# A nanobody against a YdhG-like protein

The target was a YdhG-like domain-containing protein from Rhodobacterales, and the binder was a nanobody (VHH).

Target sequence: MSDAKTVETDADPRAFVEGVSPSVRAADGLVLLDKFQEWTGWPPRMWGDSIVGFGKYEYNYASGRSGVWPRTGFSPRKANLSIYLMPGVKKYANQLAALGPHKHSVSCLYVTRLARIDLDVLGSIVRASLADMDTIYGPQR

Starting nanobody: DVQLQESGGGLVQAGGSLRLSCAASGSTVSFKVRGWWRQAPGKEREFVARIDDGGGTNLADSVKGRFTISIDSAENTLALQMNRLKPEDTAVYYCFAYADDLYWGQGTQVTVSS

The two are predicted to dock like this:
Amino acid sequence: MSDAKTVETDADPRAFVEGVSPSVRAADGLVLLDKFQEWTGWPPRMWGDSIVGFGKYEYNYASGRSGVWPRTGFSPRKANLSIYLMPGVKKYANQLAALGPHKHSVSCLYVTRLARIDLDVLGSIVRASLADMDTIYGPQR
Amino acid sequence: DVQLQESGGGLVQAGGSLRLSCAASGSTVSFKVRGWWRQAPGKEREFVARIDDGGGTNLADSVKGRFTISIDSAENTLALQMNRLKPEDTAVYYCFAYADDLYWGQGTQVTVSS
Repeated sequence: MSDAKTVETDADPRAFVEGVSPSVRAADGLVLLDKFQEWTGWPPRMWGDSIVGFGKYEYNYASGRSGVWPRTGFSPRKANLSIYLMPGVKKYANQLAALGPHKHSVSCLYVTRLARIDLDVLGSIVRASLADMDTIYGPQR
Repeated sequence: DVQLQESGGGLVQAGGSLRLSCAASGSTVSFKVRGWWRQAPGKEREFVARIDDGGGTNLADSVKGRFTISIDSAENTLALQMNRLKPEDTAVYYCFAYADDLYWGQGTQVTVSS
């Protein structure tokens, strides 16, 4: 898709989260919506169709990729909640050991239910990732 | 092992200019982001500027219009051009570089006299 990127929109994040399936995903998503506002101190924003993002940073890489992306966020998916940790998930391995059941990619953490994890540990990971983003990209304005 | 070394610090009168450089040694790692932080005595560290490996930049509001961050591609060194310096720019300036890990220099003193 050469002419479209995931971009920040004016869509209502709460309405989006309330509308996801299954209902347990929506319930967990609403908890994360409130918790991410508490942890980040920033209002939620929709990015593309399905990402609830908090803060943003600009990038321009030698690969030719450039744009704007949220500093952190989550996406309630059919099977799990995706959590965006942009410095890279493995940097938080010590805290992840105490989180509870999860999987991850390079920059996404996946959990199936918030009831199965320690939400305070998740908050500590999100806050640590934002401190790293401040160091690398500078403070959120 | 990557080592970062700042140079170009010193004493300069207010309104003057100074150019800091930061060289990397000990590795051929390609950095995604490089930049500068500073710390004045008794104050918290302050972000100054960063540059992506594709040339994108971001500068703190306190230095916009006065400071320019760049990479010298011939020498592959990071530079900070500081113009119209003020006494409040007095600080130790630290370069950093990020790839998979975050590396810091030892710092260089900049002192701006009135």

Numbering runs sequentially along each chain, without an antibody scheme. The site on the target centred on two segments: the helical residues D134 to Y137 with the loop after them, and the strand from E58 to Y61, leading to A62. In the starting design, the nanobody's framework, CDR1 and CDR3 met the helical segment, largely through aromatic side chains, while CDR2 made hydrogen bonds along the strand.

All structures were predicted, and each outcome came from comparing modelled interfaces rather than from measurement.

## N58L

The N58L variant was a better predicted binder than the starting design. In CDR2, N58 had only grazed the target's Y137; leucine kept that light contact and also brushed the target's R141. A nonpolar side chain may suit the tyrosine ring and the aliphatic stem of arginine, although such faint contacts explain little. The substitution was carried forward.

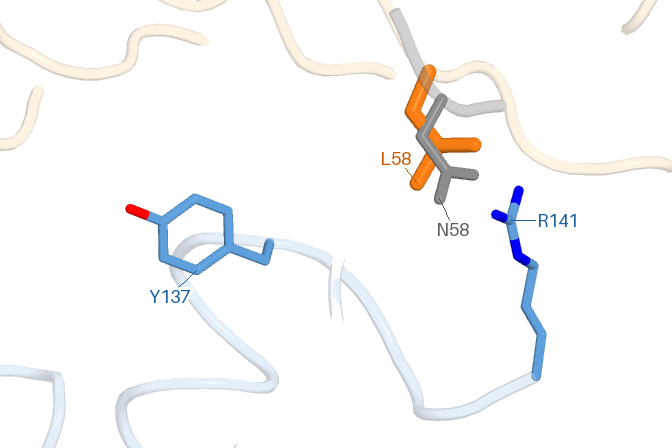
N58L beside target residues Y137 and R141, with the old side chain in gray, the new one in orange and the target's residues in blue. Here and below, any dashes link polar atoms that lie close in one sampled model; the description keeps to bonds found in a majority of the models.

## G56S

Adding G56S in CDR2 brought a predicted loss. Glycine had lain just within reach of the target's N60, and serine rested more fully against it. Closer contact was therefore no benefit, perhaps because the loop needed the small size or backbone freedom of glycine. G56 was retained.

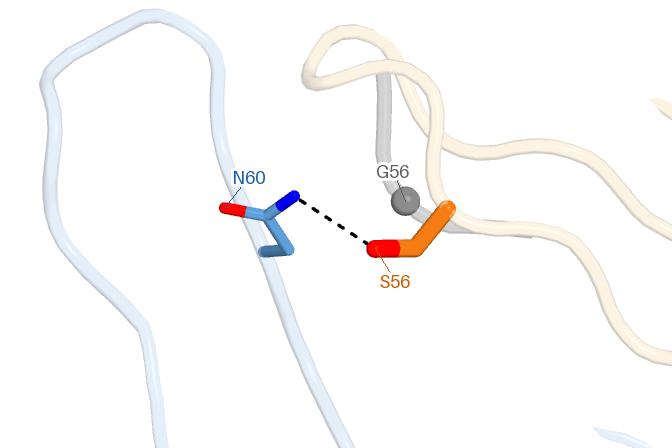
G56S and the target's N60.

## F96W

Computed binding went down sharply with F96W, in CDR3. Phenylalanine had lain against the target's I136, whereas the tryptophan variant could not be placed reliably on the target. Both side chains are aromatic, so the larger indole probably exceeded the room available. The substitution was dropped.

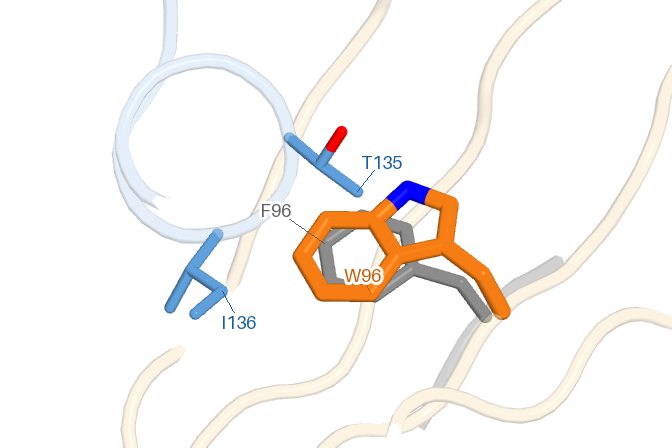
F96W with target residues T135 and I136.

## G56R

G56R made a far poorer predicted binder than the best design so far, which still carried only N58L. Glycine's marginal contact with the target's N60 gave way to an uncertain binding arrangement. Together with the serine result, this suggested that the position accommodated side chains badly, especially a long, charged one.

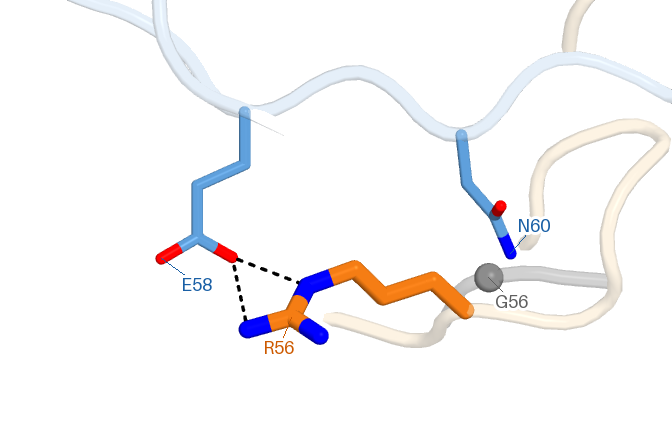
G56R near target residues E58 and N60.

## V33W

The CDR1 substitution V33W was expected to reduce affinity greatly. Valine had nestled against the target's I136 and Y137, and with tryptophan no dependable complex emerged. A compact, branched side chain can fit closely beside such bulky residues, where an indole would plausibly hold the surfaces apart. Valine stayed.

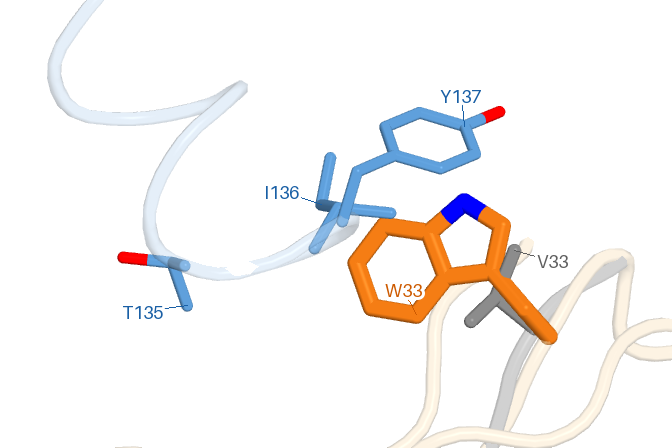
The V33W variant laid onto the earlier design's pose, with target residues T135, I136 and Y137.

## G55A

G55A left computed binding essentially unchanged. This CDR2 glycine had skimmed the target's N60, while alanine made no persistent contact with the target. The position apparently had room for a methyl group but nothing to gain from it, and the substitution was not adopted.

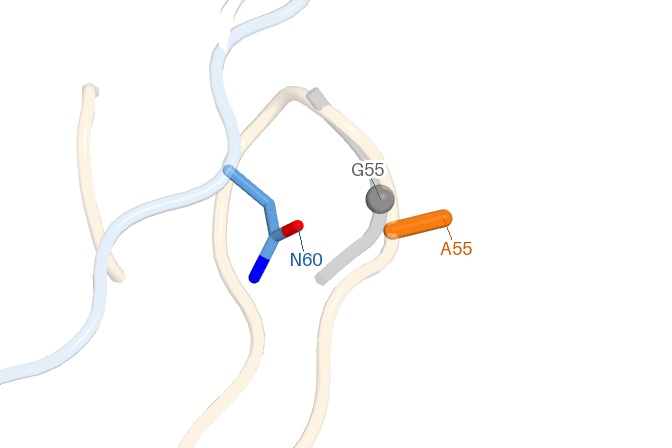
G55A shown with the target's N60.

## D52I

A predicted gain followed from D52I, in CDR2. Aspartate had contacted the target's N60 and hydrogen-bonded to its backbone; isoleucine lay against the target's E58 instead. The neighbours adjusted too. The binder's D53 lost its hydrogen bond and packing with the target's A62 but bonded through its own backbone to N60. The binder's G54 lost its backbone-to-backbone bond with N60, and its L58 settled against the target's R141.

Removing a negative charge near E58 and supplying nonpolar surface may have outweighed the lost hydrogen bonds. D52I joined N58L in the best design so far.

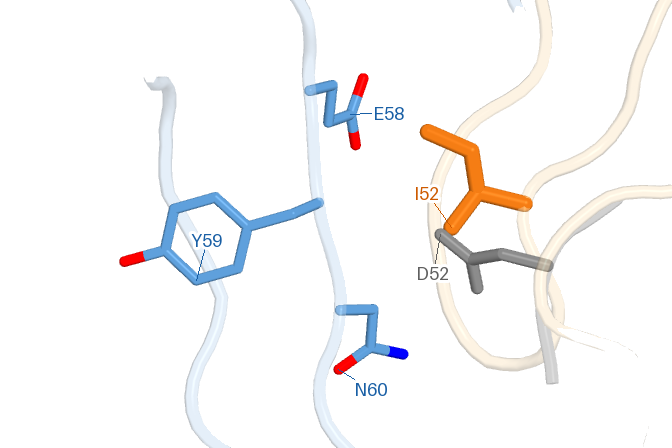
D52I alongside target residues E58, Y59 and N60.

## D53F

Computed binding went up with D53F, at the next CDR2 position. The hydrogen bond from this residue's backbone to the target's N60 survived, and the new ring spread over N60, Y61 and A62. Elsewhere, the binder's K32 came against the target's Y61, and its I52 reached the target's Y59 and Y137, although its G54 gave up a remaining backbone hydrogen bond to N60.

The tyrosine-rich strand seemed to suit a broad aromatic surface better than a small carboxylate. D53F was kept with N58L and D52I.

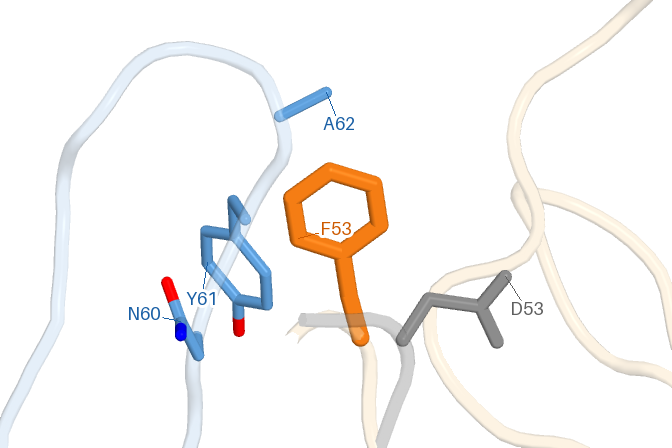
D53F with target residues N60, Y61 and A62.

## R50F

R50F, also in CDR2, caused a large predicted loss. Arginine had both leaned on the target's Y137 and hydrogen-bonded to its backbone. With phenylalanine, the nanobody's placement became unreliable. A phenyl ring can pack but cannot donate that hydrogen bond, so the reach and polar tip of arginine probably mattered. R50 remained.

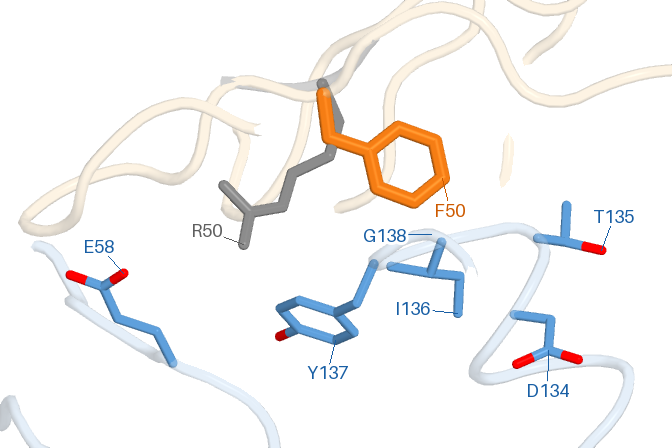
The R50F variant superimposed on the earlier design's pose, with target residues E58 and D134 to G138.

## S30N

With S30N in CDR1, predicted affinity stayed about level. Serine had made glancing contact with the target's A62, and asparagine sat more firmly against it. Extra contact at this rim of the site seemed to be worth little, and serine was kept.

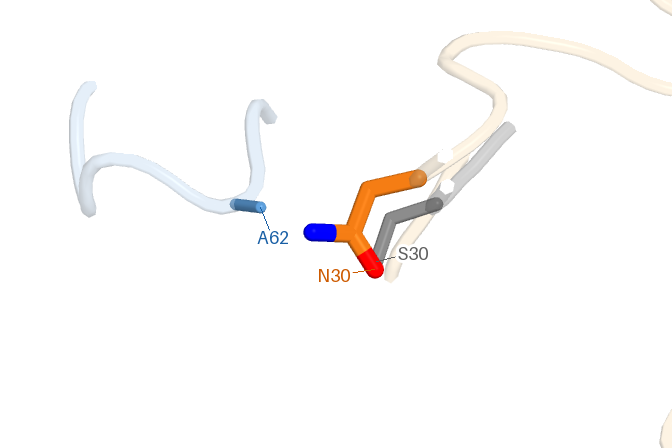
S30N next to the target's A62.

## I52Q

The I52Q variant was a much poorer predicted binder than the best design so far. Isoleucine had fitted against the target's E58, Y59 and Y137. Glutamine still contacted the tyrosines and formed hydrogen bonds to the backbone of E58 and N60, while the binder's R45 lost a hydrogen bond to the target's T135.

Both aspartate and glutamine thus bonded to the strand from this position, yet fared worse than isoleucine. A likely reason is that these bonds did not repay the cost of stripping water from a polar group. I52 was retained.

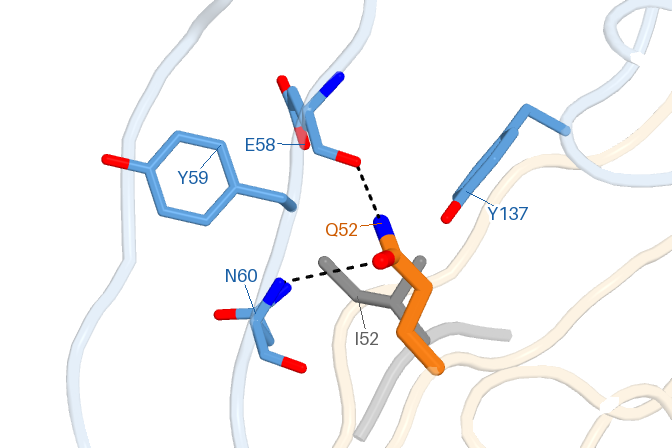
I52Q among target residues E58, Y59, N60 and Y137.

## G54S

Computed binding went down steeply with G54S. Serine, like glycine, only brushed the target's N60, and the differences lay elsewhere. The binder's K32 and I52 lost their packing against the target's Y61 and Y59, respectively, and its R45 no longer bonded to the target's T135. A new salt bridge from the binder's R50 to the target's E58 did not compensate. Glycine, which was kept, may have allowed a CDR2 shape that seated the surrounding residues.

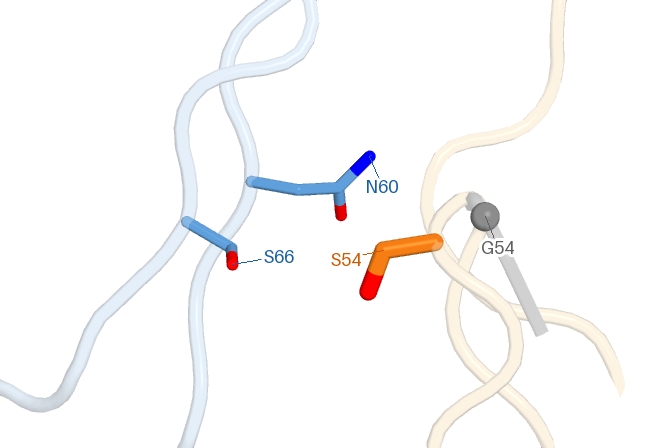
G54S with target residues N60 and S66.

## Y98L

In CDR3, Y98L was expected to reduce affinity substantially. In the best design so far, tyrosine rested against the target's I136; the leucine variant had no well-defined binding mode. Hydrophobic character alone was apparently no replacement for the reach and flat face of the ring, and the variant was set aside.

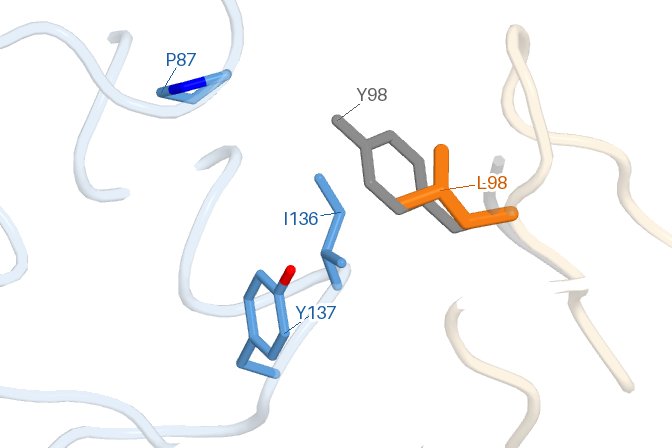
Y98L near target residues P87, I136 and Y137.

## F96V

A large predicted loss accompanied F96V. Where phenylalanine had covered the target's I136, no trustworthy contacts could be assigned to valine, because the whole pose was uncertain. Since the larger tryptophan had also fared badly, this CDR3 position seemed to require a close match in size and shape. F96 stayed.

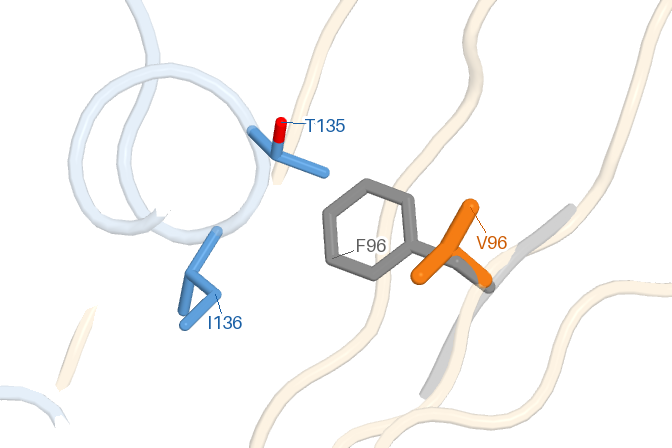
The F96V variant laid onto the earlier design's pose, with target residues T135 and I136.

## D101E

D101E made no appreciable difference to computed binding. Neither aspartate nor glutamate at this CDR3 position held a lasting contact with the target. The substitution preserved the charge and added only a methylene group, consistent with the neutral result. It was not carried forward.

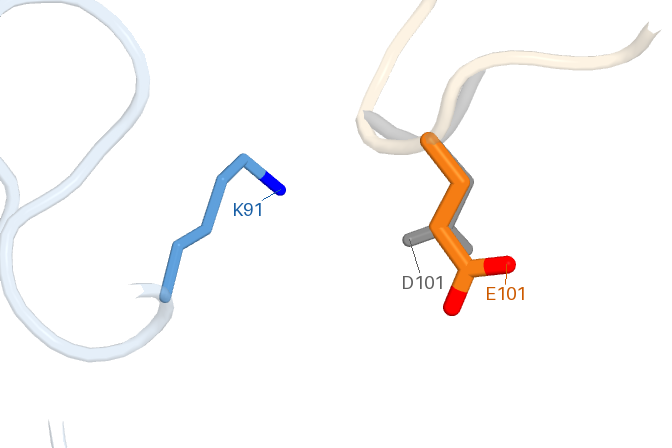
D101E and the target's K91.

## Y98S

Y98S gave a far poorer predicted binder and was discarded. The ring that had met the target's I136 was gone, and the complex could no longer be modelled with confidence. Serine offered a hydroxyl and leucine had offered nonpolar bulk, but neither sufficed, which pointed to the length and aromatic surface of tyrosine.

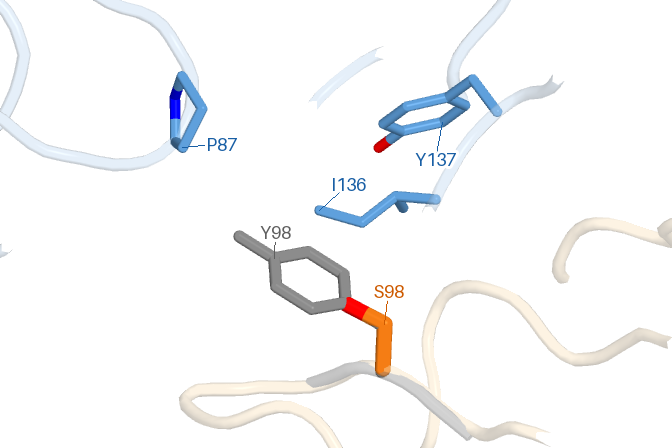
The Y98S variant superimposed on the earlier design's pose, with target residues P87, I136 and Y137.

## The resulting design

The best design overall combined N58L, D52I and D53F, all in CDR2. It was a far better predicted binder than the starting nanobody, and its interface was modelled with confidence.

Final sequence: DVQLQESGGGLVQAGGSLRLSCAASGSTVSFKVRGWWRQAPGKEREFVARIIFGGGTLLADSVKGRFTISIDSAENTLALQMNRLKPEDTAVYYCFAYADDLYWGQGTQVTVSS

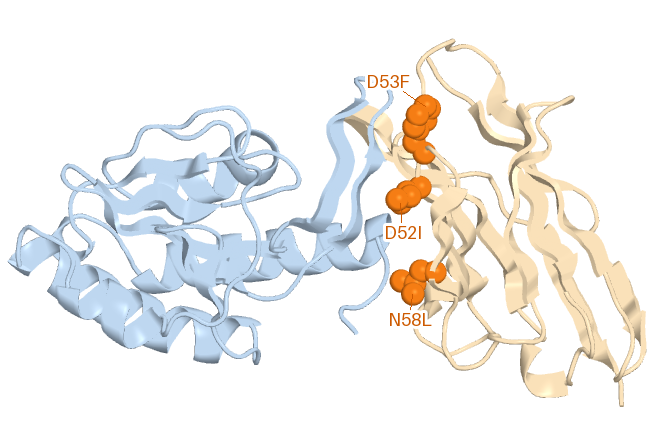
The whole final complex, with the target in pale blue, the binder in pale orange and the side chains changed by D52I, D53F and N58L as orange spheres.

## What this target wants from a binder

At the target's helix, the predictions favored closely fitted side chains: a compact V33 against I136 and Y137, the rings of F96 and Y98 against I136, and R50 bonding to the backbone of Y137. The binder's framework completed this surface, with W37, R45 and W104 at the target's T135 and F47 over G138 and P139, though these positions were never varied.

Along the target's strand, the predictions favored nonpolar side chains over aspartates: a branched aliphatic residue at binder position 52, bridging strand and helix, and an aromatic one at 53, covering N60 to A62. Nearby, leucine was preferred to asparagine at binder position 58.

They argued against enlarging V33, resizing F96, removing the ring of Y98, exchanging R50 for a nonpolar ring, making position 52 polar, or adding side chains at G54 and G56. Modest changes at binder positions 30, 55 and 101 were neutral. Overall, predicted binding improved with well-fitted nonpolar surface in CDR2, whereas a new hydrogen bond or salt bridge was no guarantee of a gain.